Student: How does this 63-residue minibinder sit on its target, a phage-associated homing endonuclease from Sporomusa ovata?

Starting design: MTTKEQQAIRLIMYHSEIKELLEAGERKEAWAVYKEVEPQVKDAPKEIQKAYKRLLKKIKKSA

Target: MVSYIPLTQGRVTIVDSEDYPMLAQCLWMFHCGYVRRVEKRKIVHMHRLLMNCPNELEVDHVNRNKLDNRKANLRIVTRQQNTFNKGSYLDSSSRYKGVSWHRRDQLWFSQLRLNNKNHYLGSYETEEIAAAAYNHYAKVYFGEYAVLNDVDAVDFKELRILKKKGMSKYRGVTYHKRSDKWIARITIDGRRISLGYFHNEVLAAKAYNEAFIKYRNGKEAPNAI

Predicted structure:
């Protein structure tokens, strides 16, 4: 049994009905990525309150929906375990290079490590397609020296269509599958600003480059086109 | 977890995404997502219906 609590800025959180009487006595907001309120100049996070979490531990949302505050979706974790759940690690859950199962999203992650930095290549419904995504980008970055997965090739157009979640290879560009459009965004003075929708990933990347040079005092375009 | 609860969780997520798109100035995308989920809202809990009604007003104001 669940209940719904409207937040002060119009969002709604879902909670267990047994928690509703206690929670509904206060006004809650969605701020900095969590449902929270201020009490005597201290911040109270709903998920931590519900789990009675000790100060040294963290609470994560198993399905990564921070508006889903049912206790079944909350887990007390160590700081290290929470880092794993955020997907900052790729574990070796696949026989394919650069591919791992991401338990929270129920998707196969494709990632390429370059210069001690992980480059997220997208999430896909099948292990083999994620492996093909790795192969595509590995050829771009390593050329003739790329060590590729033994899977059928998938061209870039098809990879874009099959991507379930993920950032573009271009900085500031995100694919939205529902609209089949690419969105360019840039952060200026701590505010994330939209640069528009684009039918083509490269056009979105160009828009980001122009904004970066103009508004961020950039000397070079961040995206190689 | 029931089918209705699963749908409510999805609608809460989509509402938050639409609101973020509006705050980012992405009115066209916000409208597209709203229209995609709108048929499901009529059967949602009343708190979610009210949230979507207010969201629609915001989308129209940003036009």
């Amino acid at each position: 049994m669940v209940s719904y609590i409207p937040l002060t800025q119009g969002r709604v959180t879902i909670v267990d009905s047994e928690d509703y009487p206690m929670l509904a006595q206060c006004l809650w907001m969605f701020h900095c990525g969590y449902v929270r309120r201020v009490e005597k100049r201290k911040i109270v996070h709903m998920h931590r309150l519900l789990m009675n979490c000790p100060n040294e531990l963290e609470v994560d949302h198993v399905n990564r929906n921070k508006l889903d505050n049912r206790k079944a979706n909350l887990r007390i974790v160590t700081r290290q375990q929470n880092t794993f759940n955020k997907g900052s690690y790729l574990d070796s859950s696949s026989r394919y290079k650069g591919v791992s199962w991401h338990r929270r999203d129920q998707l196969w992650f494709s990632q390429l490590r370059l210069n001690n930095k992980n480059h997220y290549l997208g999430s896909y419904e099948t292990e083999e397609i994620a492996a093909a995504a790795y192969n595509h980008y590995a050829k771009v970055y390593f050329g003739e020296y790329a060590v590729l997965n033994d899977v059928d090739a998938v061209d870039f157009k098809e990879l874009r269509i099959l991507k379930k979640k993920g950032m573009s290879k271009y900085r500031g560009v995100t694919y939205h599958k529902r609209s089949d459009k690419w969105i360019a965004r840039i952060t200026i003075d701590g505010r994330r600003i939209s640069l528009g929708y684009f039918h083509n990933e490269v056009l979105a990347a160009k828009a980001y480059n122009e904004a970066f040079i103009k508004y961020r005092n950039g000397k070079e375009a961040p995206n190689a086109i | 977890m029931t089918t209705k609860e699963q749908q409510a969780i999805r609608l809460i997520m989509y509402h938050s995404e639409i609101k973020e798109l509006l705050e980012a100035g992405e009115r066209k995308e916000a409208w597209a997502v709203y229209k995609e989920v709108e048929p499901q809202v009529k059967d949602a809990p009343k708190e979610i219906q009210k949230a979507y009604k207010r969201l629609l007003k915001k989308i129209k104001k940003s036009a």

Tutor: The model finds no convincing placement for it. Every structure and binding outcome here is a prediction from a modeled interface, not a measurement.

Student: What happens with K to L at position 19, in the binder's first helix?

Tutor: The mutant ranks better and becomes the parent sequence, the one we build on. It now has a credible pose, with L19 against target R11. Leucine probably suits the hydrocarbon stretch of that arginine, where lysine would bring a second positive charge.

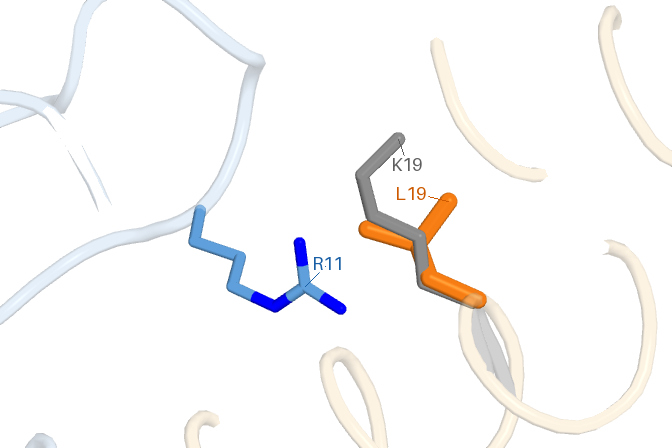
K to L at position 19 near target R11, old binder overlaid on the new pose, with the old side chain gray, the new orange and the target blue. Dashes in these pictures mark polar contacts in a single prediction; a bond that most other predictions lack is treated as absent in the text.

Student: And I to F at position 9, in the same helix?

Tutor: It ranks far worse, so I9 stays. In the parent, I9 rests against target I14 and D68 and makes a backbone hydrogen bond to target N65. The mutant has no reliable pose, suggesting that an aromatic ring fits poorly there.

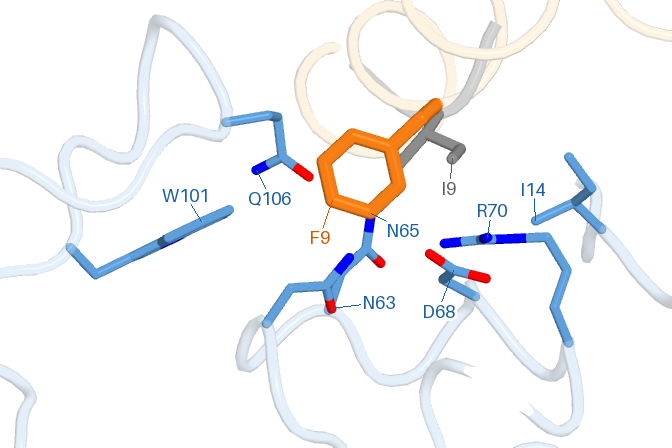
I to F at position 9, overlaid on the parent's pose near target I14, N65 and D68.

Student: What about Q to Y at position 6, I to V at position 12 and P to M at position 45?

Tutor: That mutant comes out far behind in the prediction and is dropped. The parent's Q6 grazes target E125, its I12 nestles among target V12, I14 and L67, and its loop residue P45 meets target Y4. Shrinking I12 or replacing the rigid proline could spoil this packing, but the mutant cannot be placed with confidence.

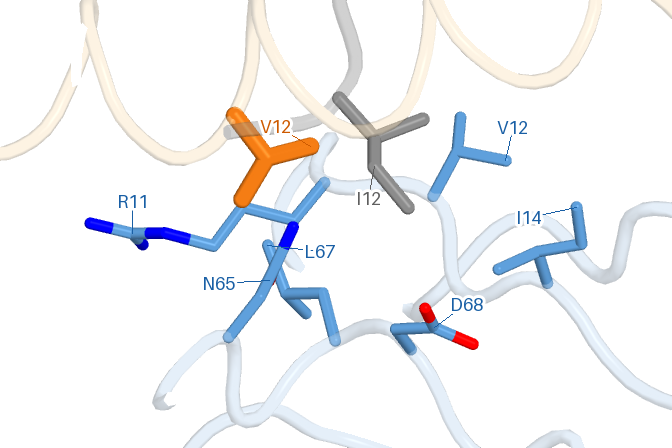
I to V at position 12, overlaid on the parent's pose near target V12, I14 and L67.

Student: Suppose we combine M to E at position 13, E to D at position 20 and K to R at position 61.

Tutor: This outperforms the parent in silico, and all three edits carry forward. The pose shifts. Binder position 13 trades packing against target N65 and Q106 for a salt bridge with target R178, while position 20 switches its salt bridge from target R103 to R11. Binder E17 gains a hydrogen bond to target H176, and binder R10 moves away from the like-charged target K177. Position 61, in the third helix, has no lasting contact either way. Better charge pairing is plausible, though no edit is isolated.

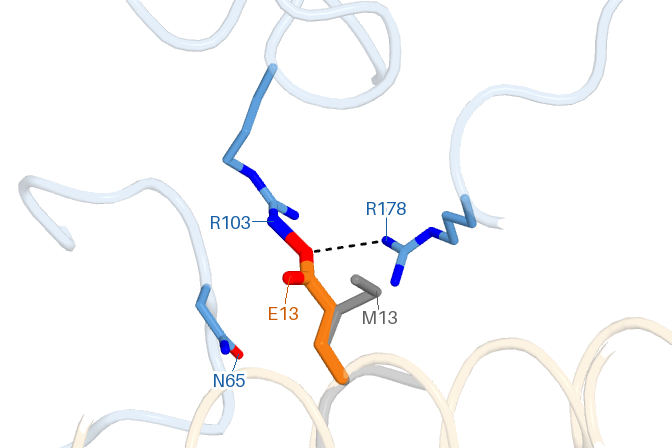
M to E at position 13 near target N65, R103 and R178, old binder overlaid on the new pose.

Student: How about E to Q at position 13, S to N at position 16 and E to Q at position 17?

Tutor: It ranks worse, so the parent sequence stands. Both binder glutamates form salt bridges with target R178, which neutral glutamines cannot. Binder N16 hydrogen-bonds to the backbone of target V12, where S16 bonds to target R11. The shifted pose also loses some packing against target Y4 and L67, which may matter as much as charge.

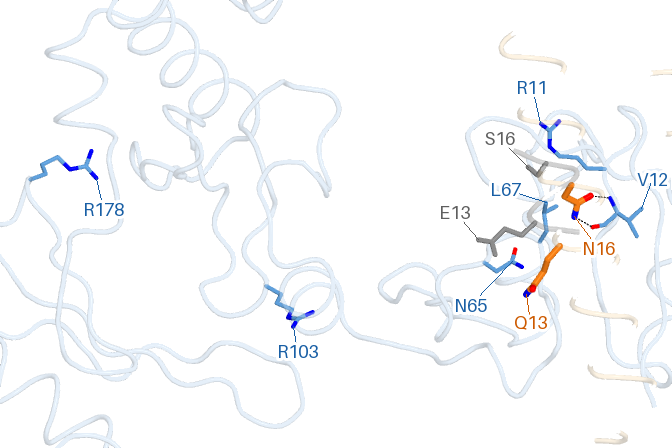
S to N at position 16 and E to Q at position 13, with target R11, V12, N65 and R178.

Student: What does E to D at position 36, in the second helix, do?

Tutor: It ranks about the same and is not kept. Neither residue holds a target contact. Still, the pose shifts and binder E13 loses its bridge to target R178, hinting that this pair is dispensable.

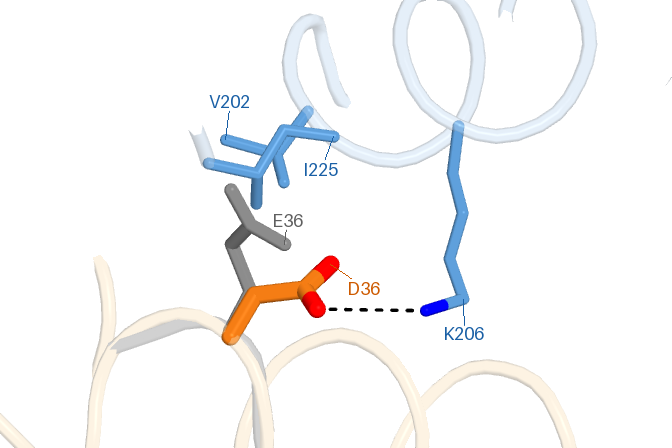
E to D at position 36 with target V202, K206 and I225, old binder overlaid on the new pose.

Student: And Y to L at position 14, E to R at position 17 and A to L at position 51?

Tutor: The prediction is roughly level, so the parent stays. In a shifted pose, binder positions 13, 14 and 17 all let go of target R178. Meanwhile, binder L51 presses against target V12, which alanine only brushes, and binder I9 gains contacts with target N65 and R70. Gains and losses may cancel.

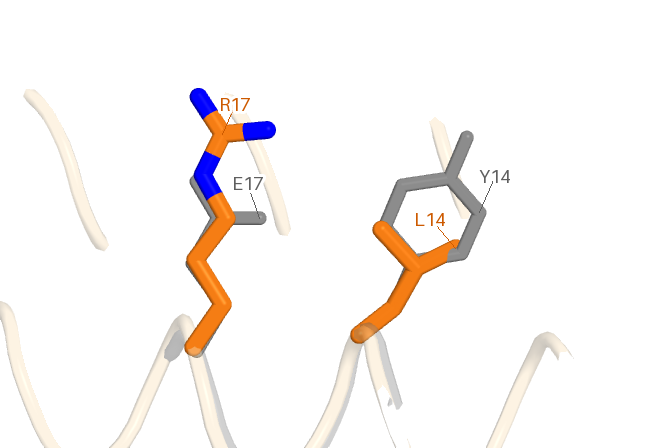
E to R at position 17 and Y to L at position 14, old binder overlaid on the new pose, with no target residue close enough to draw.

Student: What about E to N at position 47, in the third helix?

Tutor: By the model, it is far less likely to bind, and E47 stays. That glutamate lies against target Y4, whereas the mutant finds no dependable pose. Perhaps the shorter asparagine cannot cover the tyrosine ring, though losing the charge could also matter.

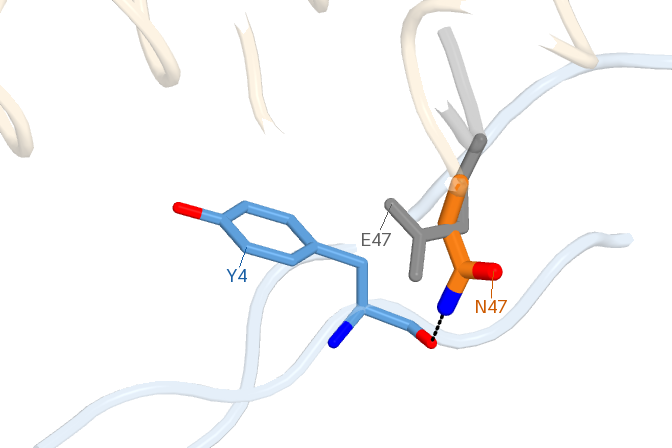
E to N at position 47 beside target Y4.

Student: Take H to N at position 15 with R to W at position 54.

Tutor: The pair ranks far better and gives us a new parent sequence. Binder H15 only skims target G10 and R11, but N15 hydrogen-bonds to the G10 backbone. Binder R54 has no stable contact, while W54 lies against that same glycine. The pose shifts, and binder E17 stops packing against target H176. Glycine leaves its backbone accessible, which plausibly suits both a small amide and a flat ring.

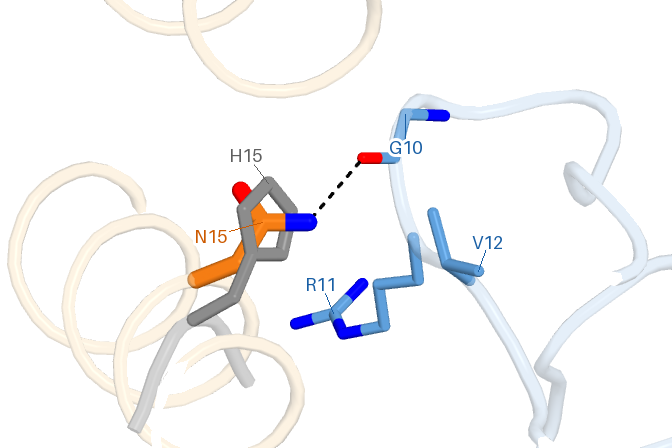
H to N at position 15 with target G10, R11 and V12.

Student: What follows from E to K at position 17, E to K at position 26 and L to A at position 55?

Tutor: The mutant comes out ahead in the prediction, so all three are kept. In a binder loop, E26 scarcely reaches target R192, whereas K26 leans on target W108 in a shifted pose. Lysine's long, positively charged side chain can suit an aromatic face. Binder position 17 gives up its bridge to target R178, and position 55 has no persistent contact before or after. K26 may explain the gain, but it is not tested alone.

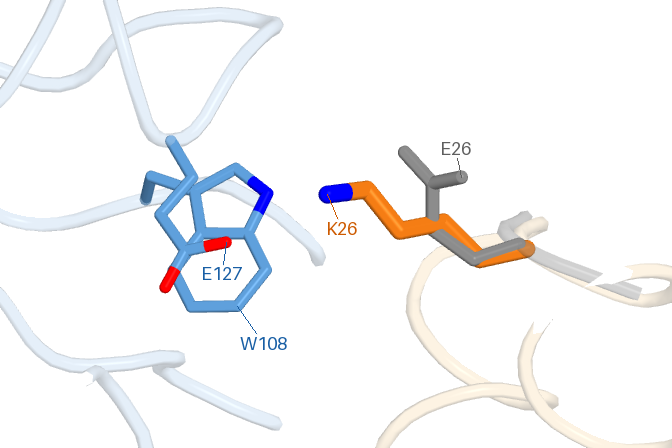
E to K at position 26 near target W108 and E127, old binder overlaid on the new pose.

Student: And W to Y at position 54?

Tutor: It about ties in silico, and W54 remains. Either ring lies against target Q9 and G10, so tyrosine appears to do the same job.

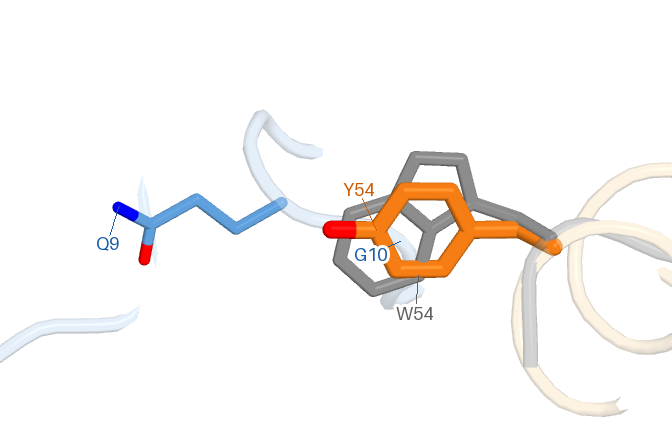
W to Y at position 54 beside target Q9 and G10.

Student: What about D to A at position 20?

Tutor: The ranking hardly moves, and we keep D20. Alanine loses the salt bridge to target R11, but binder E23 forms one instead and binder S16 adds contacts with that arginine. These neighbors seem to compensate.

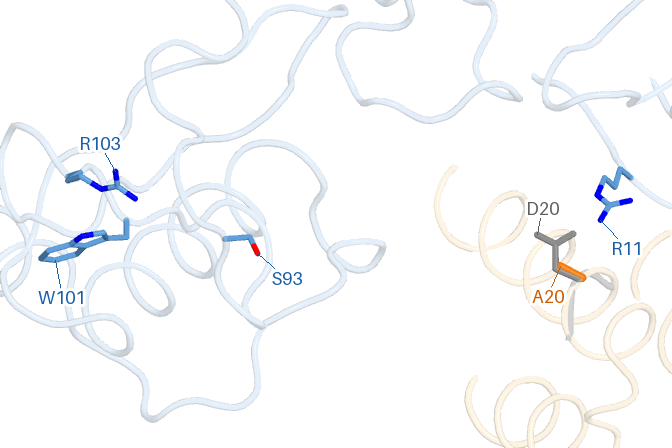
D to A at position 20 with target R11, S93, W101 and R103.

Student: Consider A to Y at position 8, I to R at position 12 and A to L at position 24.

Tutor: It underperforms heavily in silico and is set aside, with no trustworthy pose. The parent's A8 and A24 fit against target Y4 and W101, respectively, and its I12 sits among target Y4, V12, I14 and L67. A charge in that hydrophobic patch is probably costly, and larger replacements for the alanines may clash.

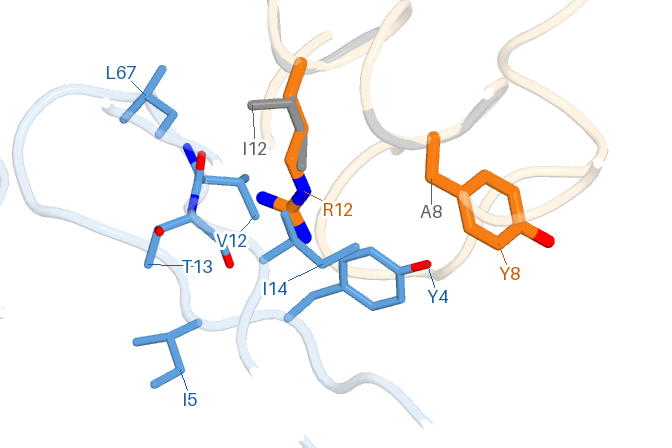
I to R at position 12 and A to Y at position 8, overlaid on the parent's pose near target Y4, V12, I14 and L67.

Student: How do S to V at position 16, E to H at position 23 and P to M at position 45 fare?

Tutor: Together they rank far worse, and none is kept. The model cannot settle on a pose. Valine lacks the hydroxyl that binder S16 can offer target R11, and methionine may not reproduce the fit of binder P45 against target Y4. Binder E23 only grazes target R11 and R103, making it a less obvious suspect.

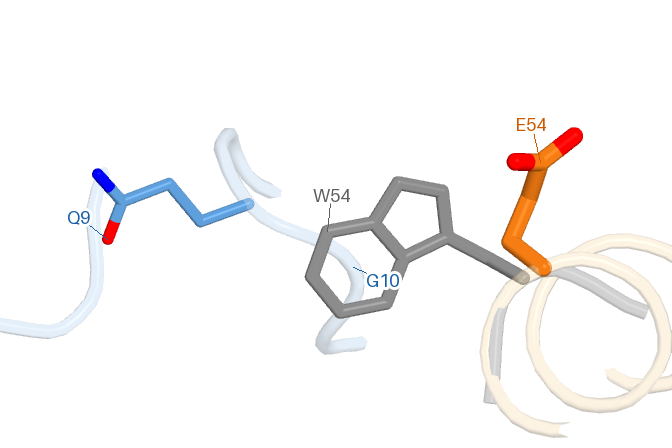
W to E at position 54 beside target Q9 and G10.

Student: Separately, what does W to E at position 54 do to that same parent?

Tutor: It ranks about the same, so W54 stays. Glutamate loses the packing against target Q9 and G10, while binder K58 gains a hydrogen bond to the Q9 backbone. The ring appears optional, which points to binder N15 as the likelier source of the earlier gain, although K58 may be compensating.

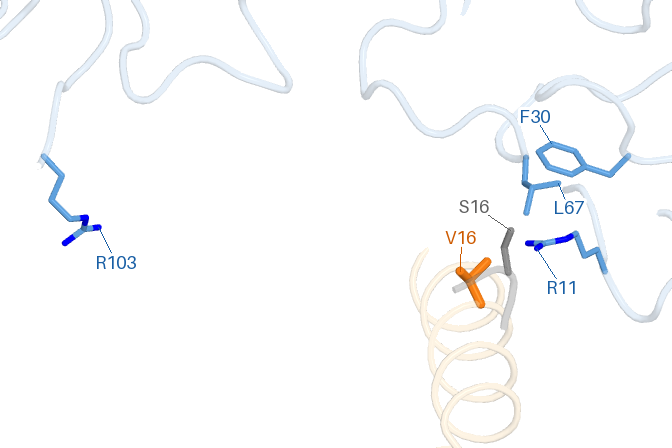
S to V at position 16 with target R11, F30, L67 and R103.

Student: And E to H at position 5, S to A at position 16 and E to W at position 47?

Tutor: The mutant falls far behind in the prediction, leaving the parent unchanged. Binder E5 meets target V2, S16 hydrogen-bonds to target R11, and E47 covers target Y4 and P6. With all three altered, no clear pose emerges. A missing hydroxyl or a bulky tryptophan could be responsible.

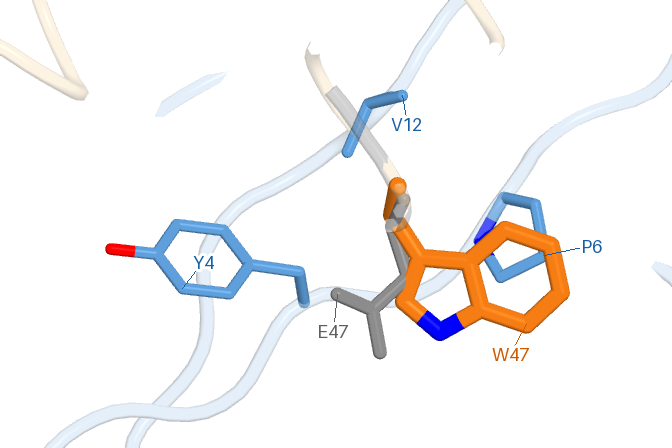
E to W at position 47 with target Y4, P6 and V12.

Student: What about P to L at position 45 with W to L at position 54?

Tutor: It ranks far worse and is dropped. Neither leucine keeps a target contact, and as the pose shifts, target Y4 loses binder positions 12, 45 and 47 while gaining L11. Since position 54 tolerates tyrosine and glutamate, losing the proline is the likelier cause.

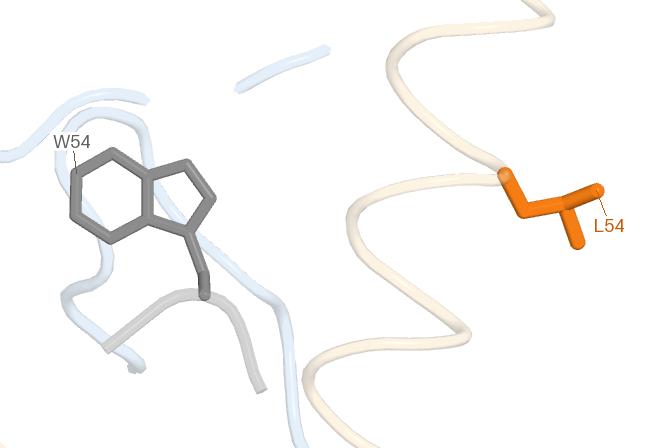
W to L at position 54, old binder overlaid on the new pose, with no target residue close enough to draw.

Student: Which design is best overall?

Tutor: The parent carrying E13, N15, K17, L19, D20, K26, W54, A55 and R61. It ranks far better than the start and has a confidently predicted interface.

Final design: MTTKEQQAIRLIEYNSKILDLLEAGKRKEAWAVYKEVEPQVKDAPKEIQKAYKWALKKIKRSA

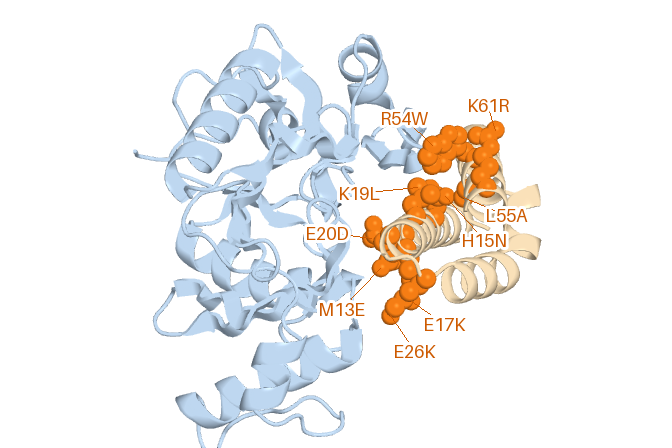
The final complex, with the target pale blue, the binder pale orange and the changed side chains as orange spheres.

Student: So what does this target want from a binder?

Tutor: The predictions favor isoleucines at binder positions 9 and 12 against the hydrophobic patch around target I14, with binder A8, P45, E47 and I48 surrounding target Y4. Near target G10 and R11, they favor small hydrogen-bonding residues, N15 and S16, plus leucine at 19 and a nearby acid. Binder A24 and K26 add packing against target W101 and W108, while positions 20 and 54 tolerate some change. Avoid phenylalanine at 9 and asparagine at 47, and be wary of replacing I12, S16 or P45, though that warning rests on combined edits.